Client: The target is a JAB domain-containing protein from Lactobacillales, with this sequence: MEKEIILQEISAVYQTKNDVKVPIKRCTNAWEVGYFFSKEIGNLTQERLVALFLNTKNEVLAYSVITQGTINQSIANPRDILQRALLTNSAGVIIAHNHPSGNLTPSEDDKRSTKRLKECCEWMGITLLDHFIVSEESHLSFASQGLL

The starting minibinder is: MTARERRRRNFQRFAEVMLMSPDEFVEYLRNLYRRIARDESNLRSRRIRVLSNGREYFLLAHLQDGLLFLILLDADSNLVAMIIVDADGRVVA

Co-folded model of the target and the binder:
């Protein structure tokens, strides 16, 4: 049987659109951060996963949309999040996604993907600081619930 | 399973996915380390798409503090293996 391998280095260009205002300079207050995410994605009719990328002082380096729309994959994909965190030289990451239903209860897939992401981040020297689930008027923090 | 056994299994899994013998994979890691360390753009990270026997994988490599951190993910972003290596391609974690 003939073995076949192809190695292809993928050049990654970090580019953000300047259509989101991030009023939080430093992420030190979970209520303030959760409120920001609720205002940004909490009223969306489709699920959207976003991330804040932070330096060692928890100051915001970047904001990025990771996924949007309905997909069959895990919401917290380590490949996409880690790539962006490494490209921005981030020390920490906060992720958030909305539940259009308004029900903030984490699904089993949410819990499993968050645990996987946390493990991958830690291996790379990056801290997953929190995962927020948001709706238009409220938010749930994984860290506050002991789920992180 | 002990941390030593986990490191050995992770290394073997990487080498298997890369279709390399252990010695070939060590040499690959040494060369990858050197290339990342020499990069004039000061970019310390690489994403490598690995197509192995009709399967797709993604290797993320990051050089920090003289150590190369490696994560191998399958096409569904499931964790396949993780290792940390030094400049000689030796697993240190």
């Amino acid at each position: 049987m003939e073995k076949e391998i192809i190695l292809q280095e993928i050049s990654a260009v970090y580019q953000t659109k300047n259509d989101v205002k991030v009023p939080i300079k430093r992420c030190t207050n979970a209520w303030e951060v959760g409120y920001f995410f609720s205002k940004e994605i909490g009223n969306l009719t489709q699920e959207r996963l976003v991330a804040l990328f932070l330096n060692t002082k928890n100051e915001v380096l970047a904001y990025s949309v990771i996924t949007q729309g309905t997909i069959n994959q895990s919401i917290a994909n380590p490949r996409d999040i880690l790539q962006r965190a490494l490209l921005t030289n981030s020390a920490g990451v906060i992720i958030a996604h909305n539940h259009p239903s308004g029900n903030l209860t984490p699904s089993e897939d949410d819990k499993r993907s968050t645990k996987r992401l946390k493990e991958c981040c830690e291996w790379m020297g990056i801290t997953l600081l929190d995962h927020f689930i948001v709706s238009e008027e409220s938010h749930l923090s994984f860290a506050s619930q002991g789920l992180l | 399973m002990t941390a030593r056994e986990r490191r050995r299994r992770n290394f073997q899994r990487f080498a298997e996915v890369m279709l390399m013998s252990p010695d070939e994979f060590v040499e690959y890691l040494r060369n990858l380390y050197r290339r990342i360390a020499r990069d004039e753009s000061n970019l310390r990270s690489r994403r490598i798409r690995v197509l192995s026997n009709g399967r797709e994988y993604f290797l993320l490599a990051h050089l920090q503090d003289g150590l190369l951190f490696l994560i191998l993910l399958d096409a569904d972003s499931n964790l396949v293996a993780m290792i940390i290596v030094d400049a000689d391609g030796r697993v240190v974690a």

Consultant: Every structure and binding outcome here is a computed prediction, not a measurement.

Client: What does I to H at position 48 of the binder do?

Consultant: It is predicted to be deleterious. Neither the starting design nor this variant settles into a reliable placement on the target, so contacts cannot explain the result. Position 48 lies in the first strand, which histidine may suit less well than isoleucine. The starting design remains the template.

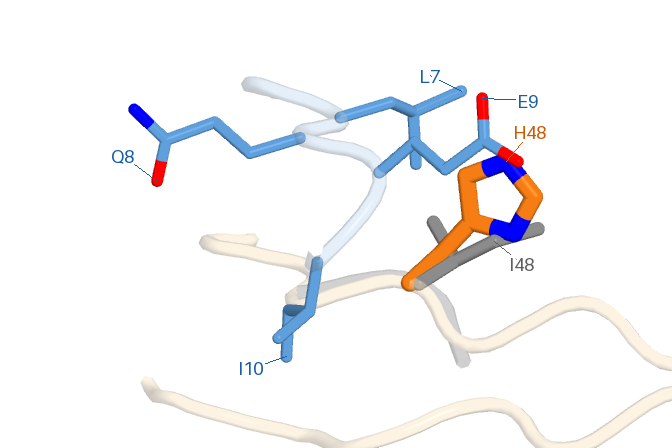
I to H at position 48, with the old side chain in gray, the new one in orange and target residues L7, Q8, E9 and I10 in blue. Dashes in these pictures mark polar contacts in a single prediction; a bond that most other predictions lack is treated as absent in the text.

Client: And L to S at position 79?

Consultant: That mutation is predicted to be neutral, and it is not kept. A hydrophobic loop residue becomes small and polar, but how the binder sits on the target stays uncertain.

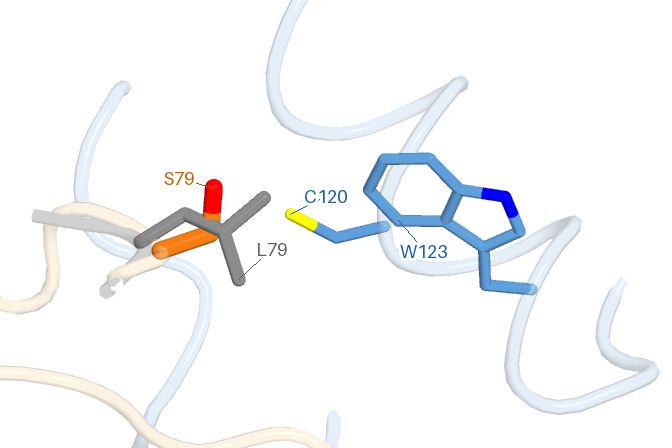
L to S at position 79, with target residues C120 and W123.

Client: What about N to F at position 53?

Consultant: This variant is predicted to be harmful. It puts a bulky aromatic ring in place of a loop's polar amide. With no dependable binding arrangement before or after, the cause remains open.

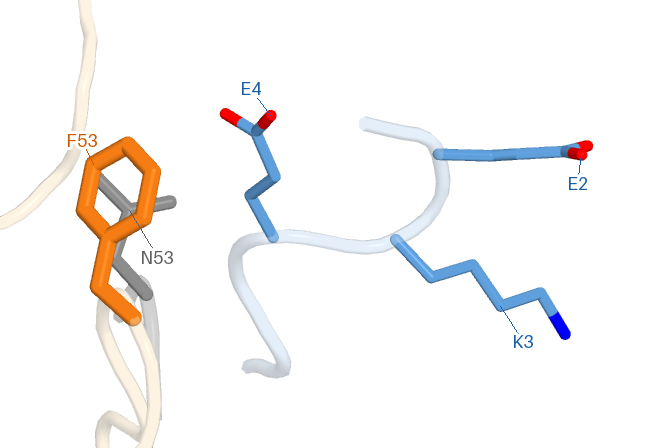
N to F at position 53, with target residues E2, K3 and E4.

Client: How does F to R at position 69 fare?

Consultant: It is predicted to be beneficial, and the binder now takes up a well-defined position. From the third strand, R69 hydrogen bonds to the backbone of target W123 and rests against target M124. Arginine probably suits this spot because its long stem offers packing while its tip donates a hydrogen bond, which a phenyl ring cannot. This variant becomes the template.

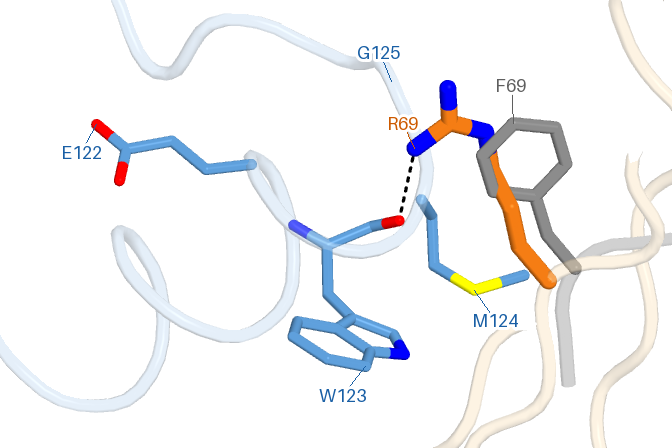
F to R at position 69, with target residues E122, W123, M124 and G125.

Client: On that template, what does L to Y at position 70 do?

Consultant: The swap is predicted to be harmless, though it brings no gain and is not kept. Either residue in this third-strand position hydrogen bonds to target W123 through its own backbone, so the side chain likely matters little.

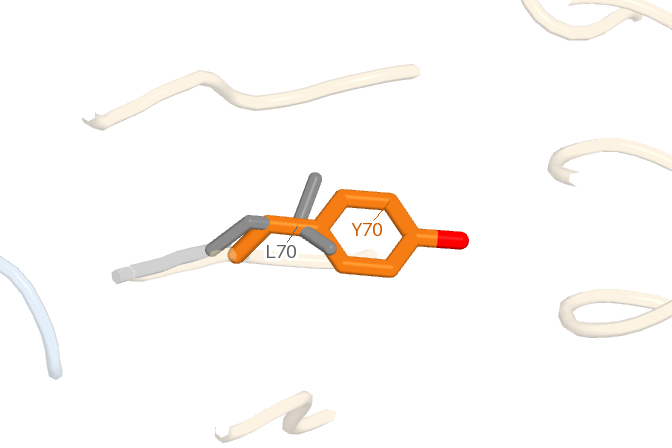
L to Y at position 70, with no target residue near enough to be drawn.

Client: What about R to N at position 69?

Consultant: It is predicted to be deleterious. Arginine's bond to target W123 and its packing with M124 give way to an uncertain binding arrangement. Asparagine can donate hydrogen bonds but is much shorter. Together with the phenylalanine result, this suggests that the position needs both reach and a polar tip. R69 stays.

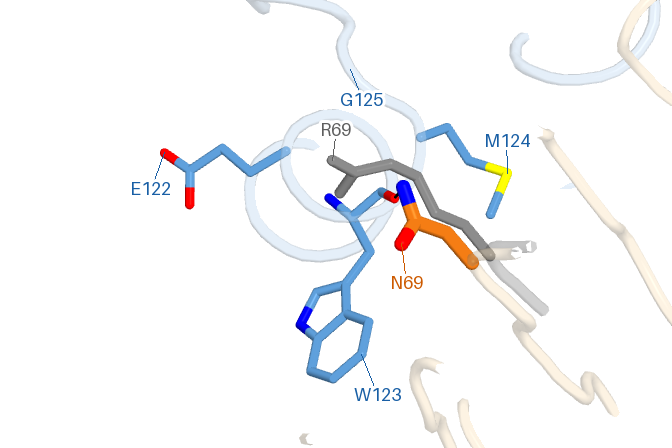
R to N at position 69, with target residues E122, W123, M124 and G125.

Client: And I to P at position 71?

Consultant: Proline here is predicted to be harmful. In the template, I71 on the third strand nestles against target C120, W123 and M124, whereas the variant has no reliable placement. Proline probably covers this hydrophobic patch poorly, and its lack of a backbone NH may also disrupt the strand.

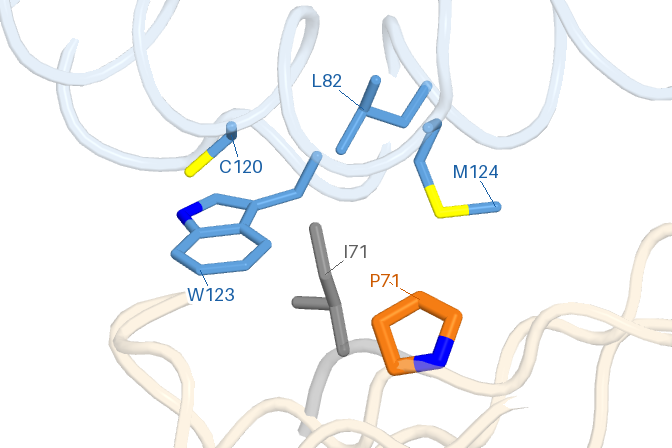
I to P at position 71, with target residues L82, C120, W123 and M124.

Client: What happens with S to W at position 77?

Consultant: The mutation is predicted to be deleterious. The binder's loop residue S77 hydrogen bonds to target N77, and with tryptophan the complex is no longer well defined. The large ring likely cannot fit where a small hydroxyl does.

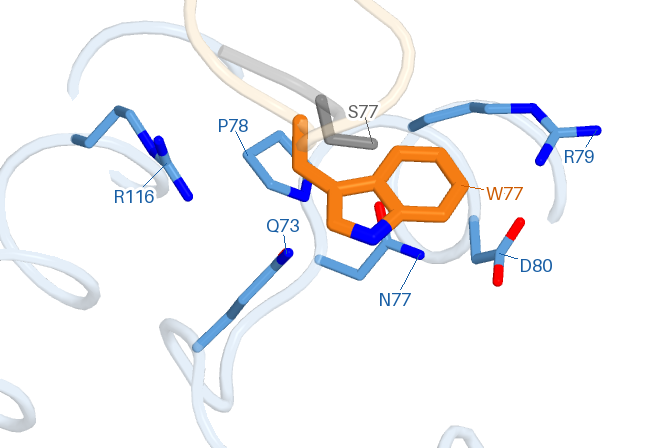
S to W at position 77, with target residues including N77, P78, R79 and R116.

Client: How about L to I at position 19?

Consultant: It is predicted to be neutral. Both side chains lie against target K3 and I5 from a binder loop, as fits their similar size and hydrophobicity. Binder I48 also picks up contact with target E9, with no evident benefit, and the template is unchanged.

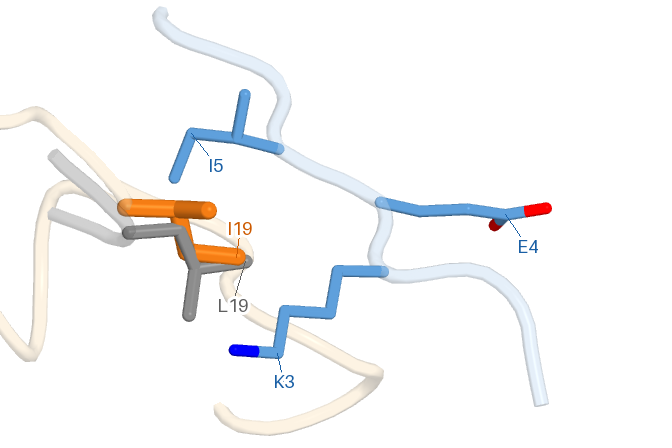
L to I at position 19, with target residues K3, E4 and I5.

Client: What does L to Y at position 79 do?

Consultant: This variant is predicted to be harmless. Leucine has no consistent target contact in this template, while tyrosine reaches target C120. Elsewhere, binder L60 gains contact with target Q83, but binder I71 loses touch with target W123. These shifts may offset each other, and L79 stays.

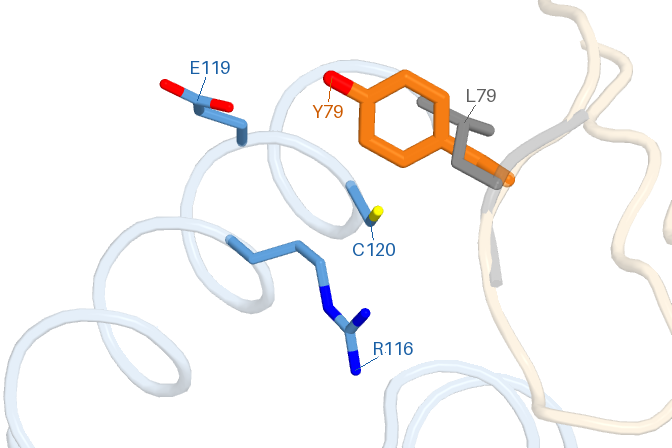
L to Y at position 79, with target residues R116, E119 and C120.

Client: And I to L at position 83?

Consultant: The effect is predicted to be neutral, so the template stands. This fourth-strand residue uses its backbone to hydrogen bond with target W123, and leucine does the same.

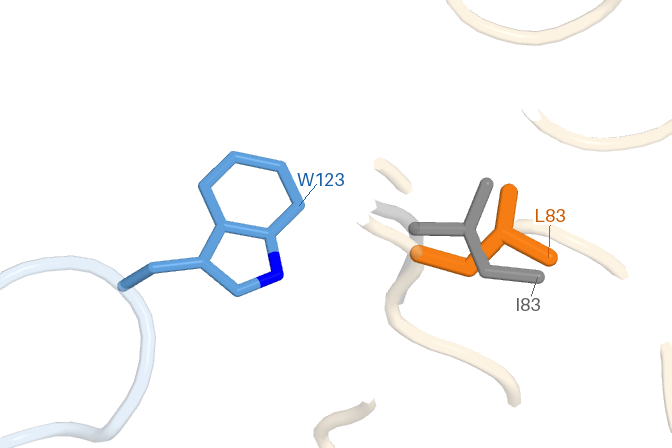
I to L at position 83, with target residue W123.

Client: What about R to I at position 47?

Consultant: It is predicted to be strongly beneficial. Arginine in this first-strand position touches target I10 and Q83 and hydrogen bonds to Q83, but its positive charge sits near target R79. Isoleucine gives up the bond to Q83, keeps the packing and the backbone pairing with I10, and also meets target L86 and L87. The gain plausibly comes from relieving repulsion while covering a hydrophobic face of the target's helix.

Other contacts shift too. Binder L60 meets target L86, the backbone of binder N42 bonds to target N89, and binder H62 bonds to the backbone of target M124, while binder Y28 slips away from target L7. This variant is the new template.

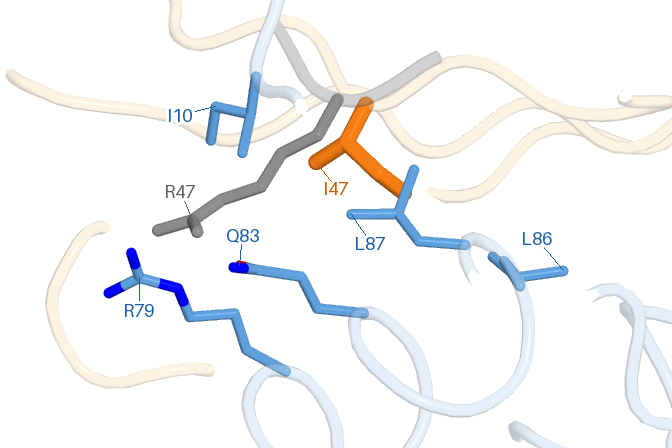
R to I at position 47, with target residues I10, R79, Q83, L86 and L87.

Client: How does S to T at position 77 fare?

Consultant: It is predicted to be harmful. Serine hydrogen bonds to target N77 and, in this template, to the backbone of target R79. Threonine merely leans on N77 and bonds to target R116 instead. As with tryptophan, added bulk seems to be the problem, and even a methyl group may displace the hydroxyl. S77 stays.

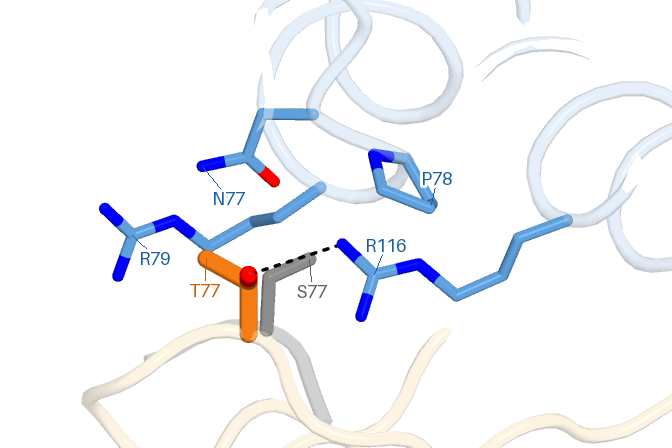
S to T at position 77, with target residues N77, P78, R79 and R116.

Client: And N to G at position 53?

Consultant: Glycine is predicted to be neutral and is not adopted. Asparagine hydrogen bonds to the backbone of target E4, while glycine only grazes that residue. Those bonds apparently add little, so phenylalanine's earlier penalty may reflect its bulk or hydrophobicity, although that is on a different template.

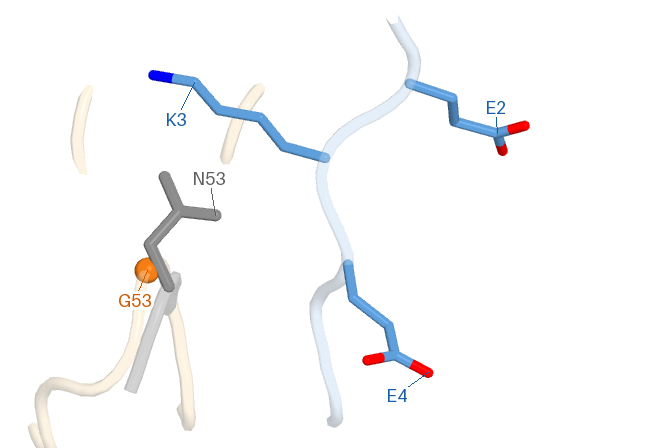
N to G at position 53, with target residues E2, K3 and E4.

Client: What does V to A at position 50 do?

Consultant: Trimming this side chain is predicted to be harmless. Valine on the first strand sits against target I5 and L7, whereas alanine just brushes I5, I6 and L7. Neighbouring backbone pairing may be enough to hold the strands together. The template keeps V50.

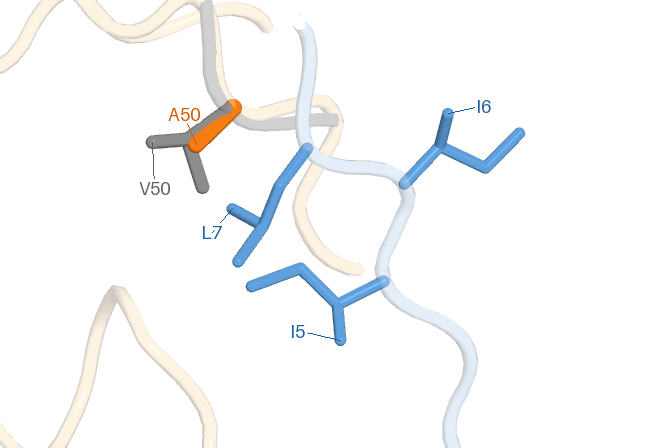
V to A at position 50, with target residues I5, I6 and L7.

Client: How about Y to W at position 28?

Consultant: It is predicted to be neutral. Tyrosine in the second helix hardly reaches target L7, and the larger tryptophan makes firmer contact. That extra packing seems to count for little, and Y28 stays.

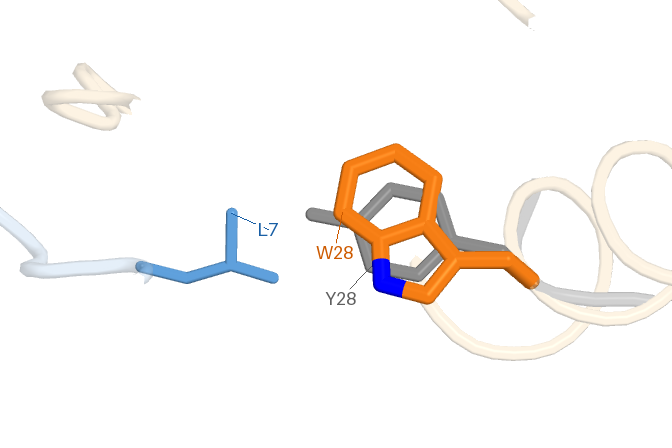
Y to W at position 28, with target residue L7.

Client: What happens with M to P at position 82?

Consultant: This mutation is predicted to be helpful. Both residues lie against target W123 from the fourth strand, so the contact changes are elsewhere. Binder L60 gains packing with target M124, binder L79 meets target E119, and binder N78 hydrogen bonds to target R116. Meanwhile, the backbones of binder L70 and I83 lose their bonds to W123. Proline often stacks well on aromatic rings and may reseat this edge of the binder against the target's helix, though no single contact clearly accounts for the gain. The variant becomes the template.

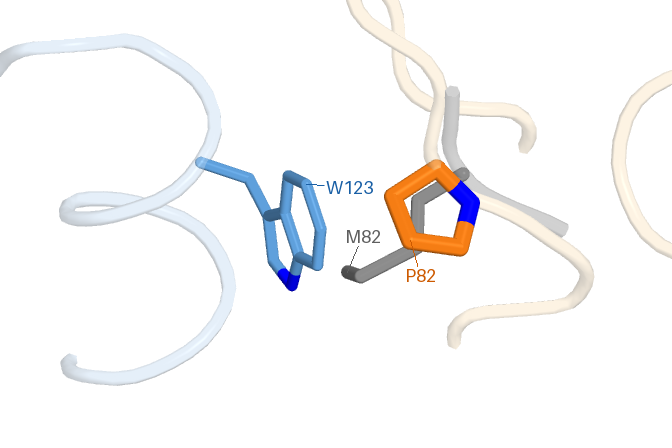
M to P at position 82, with target residue W123.

Client: And F to W at position 58?

Consultant: The larger ring is predicted to be neutral and is not kept. Either aromatic residue contacts target I10 and R79 from the second strand, so phenylalanine appears to be large enough.

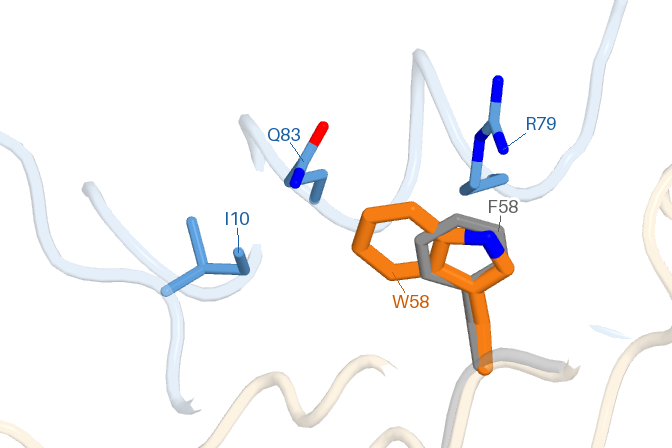
F to W at position 58, with target residues I10, R79 and Q83.

Client: Which design ranks best overall?

Consultant: The one combining F to R at position 69, R to I at position 47 and M to P at position 82, which is predicted to bind far better than the start. Its sequence is: MTARERRRRNFQRFAEVMLMSPDEFVEYLRNLYRRIARDESNLRSRIIRVLSNGREYFLLAHLQDGLLRLILLDADSNLVAPIIVDADGRVVA

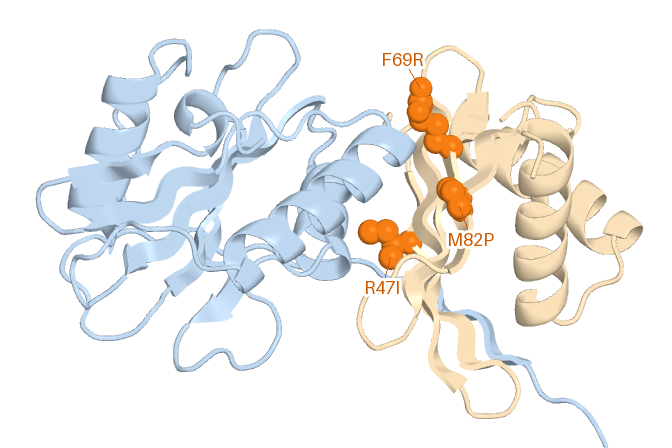
The whole final complex, with the target in pale blue, the binder in pale orange and the side chains that differ from the start as orange spheres.

Client: So what does this target want from a binder?

Consultant: The predictions favor a binder that pairs with the target's strand and covers the neighbouring helices. In the modelled complex, binder I47, R49 and L51 pair through their backbones with target I10, Q8 and I6. Position 47 does best with an uncharged, hydrophobic side chain that reaches target L86 and L87.

Around target W123 and M124, the favored binder residues are a long hydrogen bond donor, arginine, at 69, a strand-forming hydrophobic residue, isoleucine, at 71, and a compact proline at 82. At binder position 77, a small serine is preferred for bonding to target N77 and R79. Binder positions 19, 28, 50, 58, 70, 79 and 83 tolerate the mutations tried, without predicted gain.

On the binder, the predictions argue against positive charge at 47, a short or purely hydrophobic side chain at 69, proline at 71 and added bulk at 77. They also disfavor histidine at 48 and phenylalanine at 53, for reasons the contacts leave unclear.